# Mutations in a minibinder directed at a tRNA methyltransferase

The surface covered by the binder lies in the C-terminal half of tRNA (pseudouridine(54)-N(1))-methyltransferase from Pyrococcus abyssi. It combines helices bearing both hydrophobic and charged side chains, neighbouring strands, and a loop rich in glutamate and lysine. The binder is a 90-residue minibinder that meets this surface with its own strands and loops.

Target sequence: MRVFIIKANEAHTANDFSLKDLPGTSGRIDLICRALNSAFHLSHSFRKNVRVYVTLLGPPDPPKSLRFEGPELKPKILNPDELSTAKIIGKALERGKDIKRKSTEEIKVLPGIYVSNMSFEDVIRVVIKRFPLYILEEDGKDITEVEFPKNNVAFVLGDHIGLSSEDLSFLESVGMKVSIGPKAYLTSHVIAYVNIYLDRLGIP

Starting binder sequence: GDYEITLRKGRFPDDDDPEQIYALFIRKKDGDKKKDIQNPAEVVSMTDDSVTVRVVGQDDKTYLSAFEILGVDEEKNELTLRLVSSELDD

In silico complex, binder last:
Amino acid sequence: MRVFIIKANEAHTANDFSLKDLPGTSGRIDLICRALNSAFHLSHSFRKNVRVYVTLLGPPDPPKSLRFEGPELKPKILNPDELSTAKIIGKALERGKDIKRKSTEEIKVLPGIYVSNMSFEDVIRVVIKRFPLYILEEDGKDITEVEFPKNNVAFVLGDHIGLSSEDLSFLESVGMKVSIGPKAYLTSHVIAYVNIYLDRLGIP
Amino acid sequence: GDYEITLRKGRFPDDDDPEQIYALFIRKKDGDKKKDIQNPAEVVSMTDDSVTVRVVGQDDKTYLSAFEILGVDEEKNELTLRLVSSELDD
């Protein structure tokens, strides 16, 4: 199982954005859509061995965390079309209104799609119980110097704003900082590269 | 040998009732290059000079691993360990 955890610093936490101007009205939910595409979609198949968490921290009601569970997902539910993906995110956020504010309970929105009020730290706590955590940053240890397990791995990365120094402080207490290269790559490109890198190592 | 084992206690800033979360780090050499390994860990027991952890191995199996404590870095919340034994947790 490959887990990707994305901190979406400005992504809206309600279904209040326009599909006609997704980047301008959603706090960059378009970035999340592209990240999901890179995580799950192949030319002729769909990656069942992937789970994505996205923590949305924008207005009006942060935090919201979405979980996309590859083994339960089907292409007809989460297809590669960006606007279709944005509609699914909007539906999940609408269902998130039913969660009691202090509850970390997950609500199932569709097969393989869940919403909760989990914070970024809550998501990390849940994942690191079973998954070694790798923090994708340009100043990390070169990815070729890491021995990945044959099974479970988790990667955490930010959006276009990135991870804060406070985020990195707590993440490095429980994870290993890893670089795929010297530049600030797009979130979706980082996910695509990591998937291909692991494919080449034969890691399911 | 050619590797160092450390156990680090996680630091979570918003934890009102701190759950003790740990990570096990292994730095080992592979020819002329170092290869770093990380495993999730749960502390089962600890004395002044030993710690036993439940660790998820690289094979996704859970092990009970006993370690001797060789050193303490209080600033990093980190223990330097030597492996004494490891057995499958069934």

All structures and changes in binding described here come from computation, not measurement. Each trial mutates the working design, meaning the best design so far, and is compared with it. Mutations always refer to binder residues.

## Trial 1: F25W, D36E and G57T

Scoring of F25W, D36E and G57T against the target places predicted binding far below that of the working design. Beforehand, binder F25 in strand 2 rests against target G175 and M176. Binder D36 in strand 3 forms a salt bridge with target K141 and pairs its backbone with those of E145 and E147, while binder G57 in strand 5 only grazes target N151.

The mutant cannot be placed reliably on the target. Every replacement is larger than the original, so crowding is plausible, but no single mutation can be blamed. None is kept.

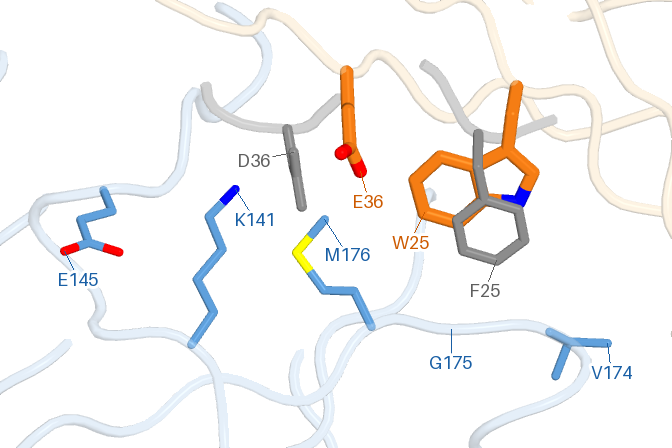
D36E and F25W near target K141, E145, V174, G175 and M176, with old side chains in gray, new ones in orange and target residues in blue. These views use one predicted model apiece and draw its polar contacts as dashes; the discussion ignores those that don't recur across predictions.

## Trial 2: D36Q

Introducing D36Q gives essentially no shift in predicted binding. The neutral glutamine still lies against target M176, but gives up the salt bridge to K141 and the backbone hydrogen bonds to E145 and E147. Among other rearrangements, the backbone of binder K33 gains a hydrogen bond to target K141, which may offset part of the loss. The working design keeps D36.

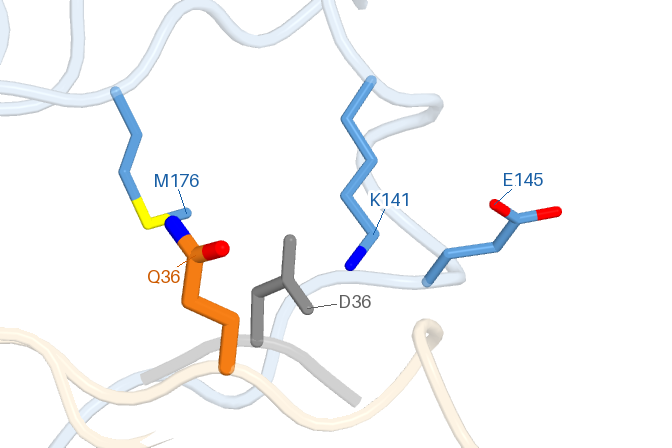
D36Q beside target K141, E145 and M176.

## Trial 3: R8E, R11H and E19D

The form of the binder carrying R8E, R11H and E19D is predicted to grip the target far less tightly. In the working design, binder R8 in strand 1 hydrogen-bonds to the backbone of target E172. In the following binder loop, the R11 backbone bonds to target S173, and E19 forms a salt bridge with target K129.

No dependable bound arrangement emerges for the mutant. R8E would put a negative charge near the acidic target E172, and E19D shortens a salt-bridging side chain. Either could hurt, but the trial does not separate them from each other or from R11H. All are discarded.

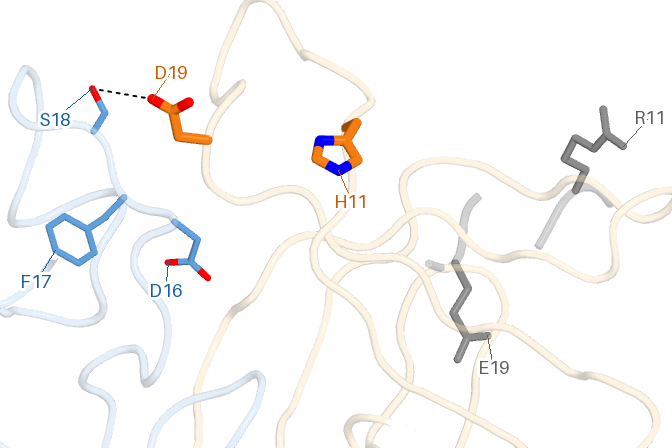
E19D and R11H, with the old binder laid onto the new pose and target D16, F17 and S18 drawn.

## Trial 4: Q38S

Computed scoring puts Q38S below the working design. Binder Q38, in strand 3, fits against target P132 and G175 and hydrogen-bonds to the backbones of L133 and M176. With serine, the binder's position on the target becomes uncertain. Serine is also polar, but is probably too short to reach those backbone groups or fill the space between them. Q38 stays.

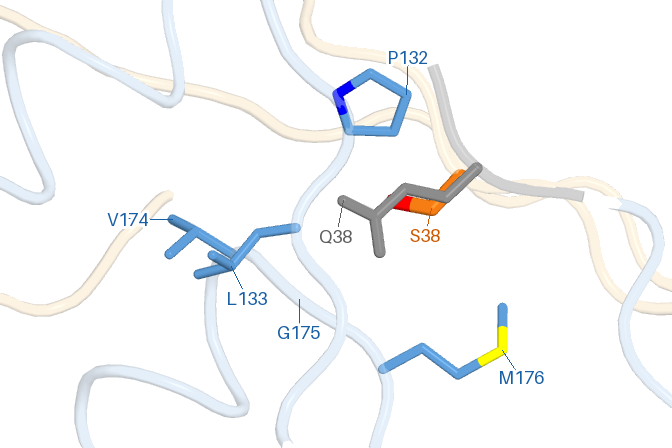
Q38S among target P132, L133, V174, G175 and M176.

## Trial 5: D36M, Q38L and I69V

Introducing D36M, Q38L and I69V together leaves predicted binding about where it was. Binder M36 retains contact with target M176 and the backbone bond to E147, but cannot form the salt bridge. Binder L38 loses the glutamine's hydrogen bonds and lies against target P132, L133, Y134 and G175. Binder position 69, in strand 6, has no lasting target contact in either form.

Set beside Q38S, this suggests that filling the space at position 38 may matter as much as hydrogen bonding, although leucine is not tested alone. The working design is unchanged.

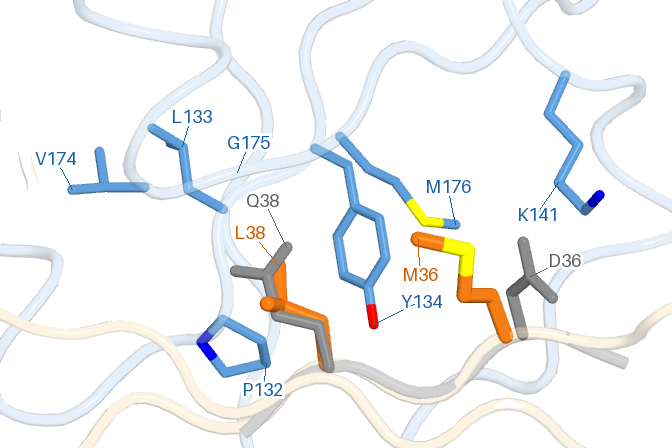
Q38L and D36M with target P132, L133, Y134, K141, V174, G175 and M176.

## Trial 6: D36L

The D36L form of the binder is expected to hold the target less tightly. Leucine removes the charge that pairs with target K141, and the mutant has no well-defined placement. Charge loss alone is an unlikely explanation, since glutamine is tolerated here, as is methionine alongside other mutations. Leucine's branched, nonpolar shape may fit poorly beside the charged target loop. The mutation is dropped.

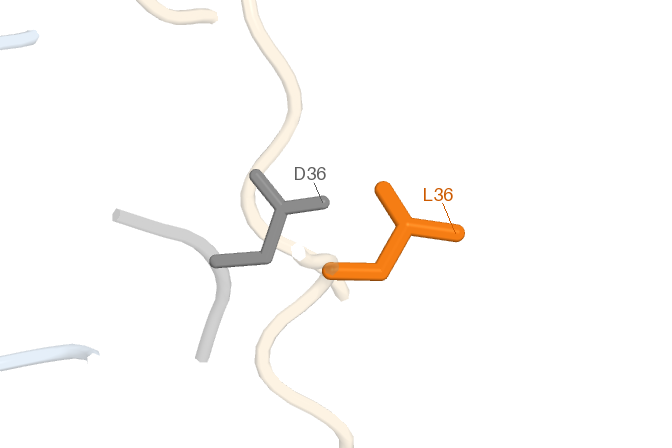
D36L, with the old binder laid onto the new pose and no target residue close enough to draw.

## Trial 7: Q58S

Scoring of Q58S places its predicted binding roughly level with the working design. Binder Q58, in a loop, touches target P149 and hydrogen-bonds to the backbones of E147 and K150. Serine loses those bonds but stays against P149, and its backbone bonds to target N151. This exchange may be why the shorter polar residue is tolerated. Q58S is not carried forward.

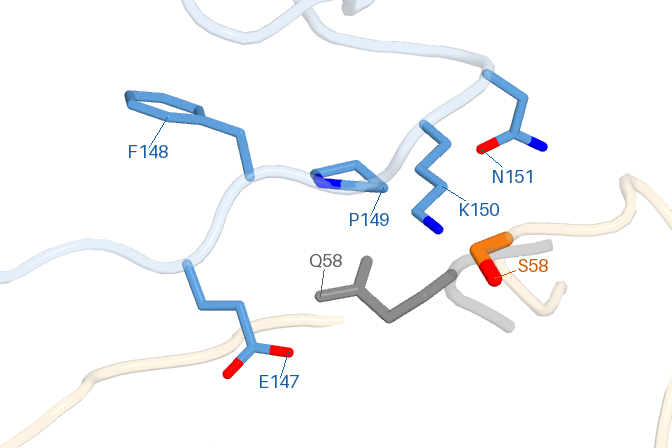
Q58S alongside target E147, F148, P149, K150 and N151.

## Trial 8: E19Q, A23Y and K35Y

Introducing E19Q, A23Y and K35Y brings a large decline in predicted binding. Originally, binder E19 pairs with target K129, binder A23 in strand 2 sits against target V174, and binder K35 in strand 3 bonds to the backbone of target T144.

The modelled mutant complex is too uncertain to assign new contacts. A tyrosine ring may not fit where alanine's methyl group already meets the target, and E19Q removes a charge, but neither effect is isolated. The set is rejected.

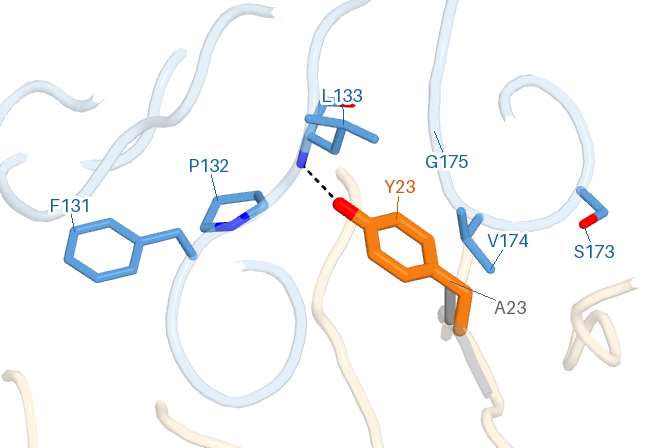
A23Y near target F131, P132, L133, S173, V174 and G175.

## Trial 9: K28Y

The K28Y form is predicted to grip the target about as tightly as the working design. Binder K28, in strand 2, has no persistent target contact at this stage, whereas tyrosine donates a hydrogen bond to target E147. Elsewhere, binder F12 loses contact with target I124 and I128, so gains and losses may cancel. The lysine remains.

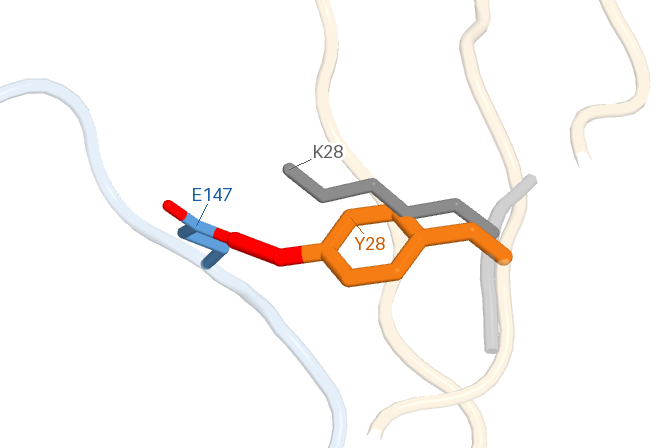
K28Y next to target E147.

## Trial 10: K35Y

Scored alone, K35Y comes out about level with the working design in predicted binding. The lysine's hydrogen bond to the target T144 backbone gives way to a ring lying along E145, V146 and E147. Neighbouring binder D36, however, loses its backbone bond to target E147. K35Y is not adopted, but its tolerance suggests that the decline in trial 8 involves A23Y, E19Q or the combination.

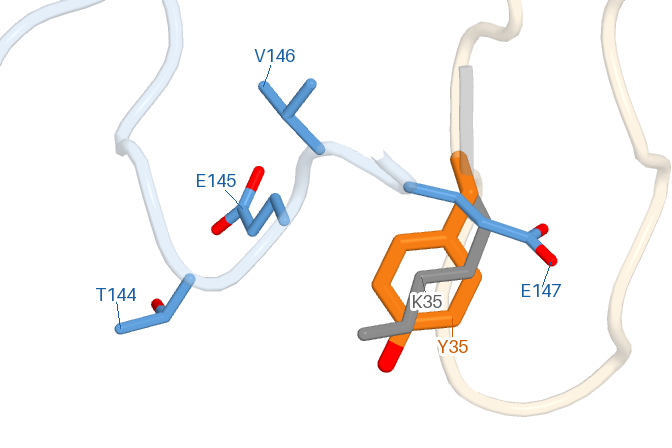
K35Y with target T144, E145, V146 and E147.

## Trial 11: N39H

Introducing N39H yields an improvement in predicted binding. The position lies in strand 3 between binder Q38 and P40, both of which touch the target, yet neither asparagine nor histidine makes a sustained contact itself. The contacts therefore do not explain the gain. N39H enters the working design.

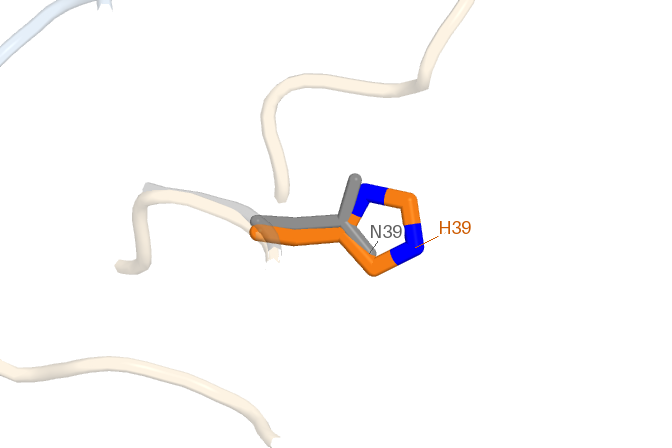
N39H, with no target residue near enough to be drawn.

## Trial 12: R11Q, D17E and Q58N

With R11Q, D17E and Q58N, all in loops, the binder is predicted to grip the target more tightly. Binder Q11 keeps the arginine's contacts with target S173. Binder E17 preserves the aspartate's salt bridge to target R125, and its longer side chain also rests against that arginine. Binder Q58 touches only target P149 in the N39H design, while N58 adds a hydrogen bond to target E147 and a backbone pairing with K150.

A closer fit at position 17 or 58 could account for the gain, but the credit belongs to the group. All three mutations are carried forward.

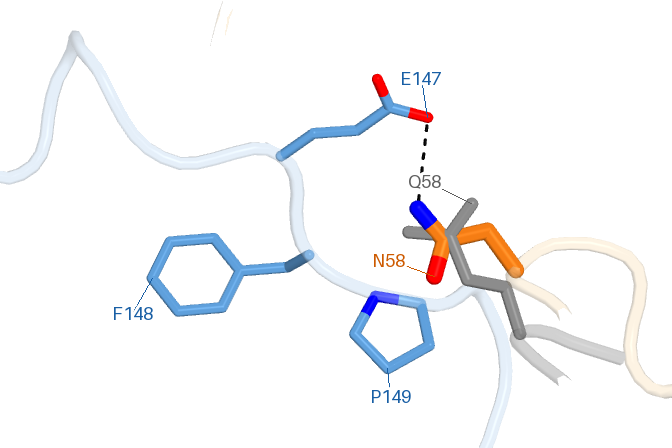
Q58N beside target E147, F148 and P149.

## Trial 13: I37L

Computed scoring ranks I37L about even with the working design. Both isomers lean on target E147 from strand 3, so moving the side-chain branch appears to matter little. New salt bridges appear elsewhere, including binder K28 with target E147, while binder N58 loses its hydrogen bonds to target E147 and K150. I37 is retained.

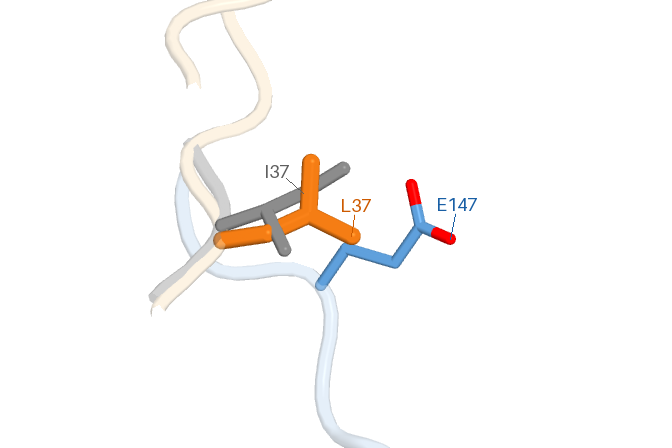
I37L next to target E147.

## Trial 14: F25M

Introducing F25M produces a gain in predicted binding. Binder F25 lies against target G175 and M176, whereas the slimmer, more flexible methionine only brushes M176. Meanwhile, binder R8 trades its bond to the target E172 backbone for bonds to the backbones of V174 and G175. Removing the ring may give the arginine access to this stretch, which would make the benefit indirect. F25M joins the working design.

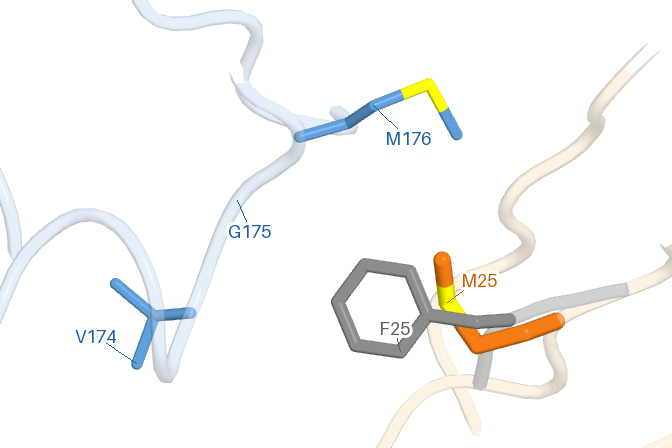
F25M near target V174, G175 and M176.

## Trial 15: D36H

The D36H form of the binder has a weaker predicted grip on the target. Histidine preserves the backbone pairing with target E145 and E147 and touches K141, E145 and M176, but the salt bridge to K141 disappears. Binder R8 also leaves target V174 and G175 and returns to the E172 backbone. Because glutamine is tolerated here in an earlier design, the ring's bulk or the shift of R8 may contribute more than the lost charge. D36 is kept.

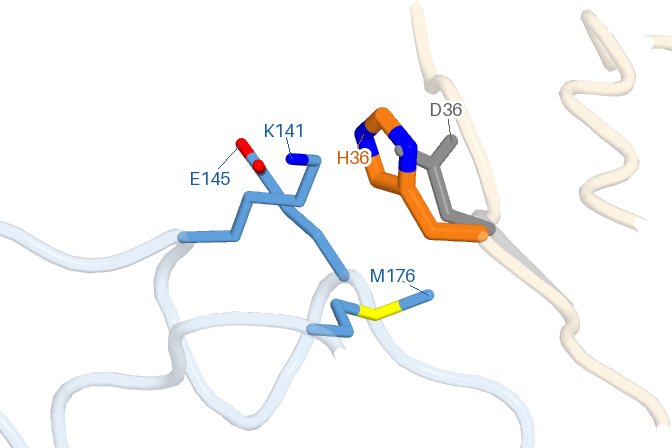
D36H with target K141, E145 and M176.

## The combined mutations: R11Q, D17E, F25M, N39H and Q58N

The best design overall is the one from trial 14. Its predicted binding is far better than that of the starting binder, and its interface is modelled with moderate confidence.

Final binder sequence: GDYEITLRKGQFPDDDEPEQIYALMIRKKDGDKKKDIQHPAEVVSMTDDSVTVRVVGNDDKTYLSAFEILGVDEEKNELTLRLVSSELDD

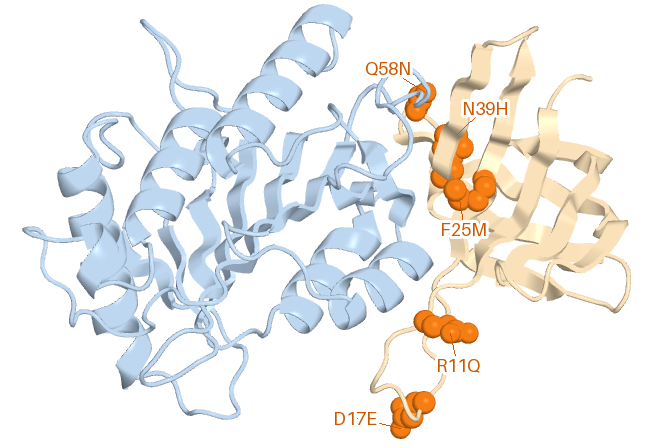
The whole final complex, with the target in pale blue, the binder in pale orange and side chains that differ from the start as orange spheres.

## What the predictions favor at this surface

Against the target helices, the models place hydrophobic side chains flanked by acidic ones. Binder F12 sits among target I124, I128 and F170, supported by binder P13 and I21, although no trial varies these residues. Binder D15 and E19 pair with target R125. Binder R8 bonds to the target backbone from S173 to G175, a role suited to a long hydrogen-bond donor, and methionine is favored over phenylalanine at binder position 25.

Strand 3 carries much of the remaining interface. No tested replacement improves on binder D36, which combines backbone pairing with a salt bridge to target K141. Binder position 38 appears to need a side chain large enough to reach target P132 and L133, such as glutamine or possibly leucine. The predictions also favor binder H39, for unexplained reasons, and Q11, E17 and N58 as a set.

The single changes to avoid are leucine or histidine at binder position 36 and serine at 38. Added bulk at 23 or 25 and charge reversal at 8 are also suspect, though they are tested only in combinations. Tyrosine at 28 or 35 adds local contact without improving predicted binding, so a new contact has to be weighed against what the rest of the interface gives up.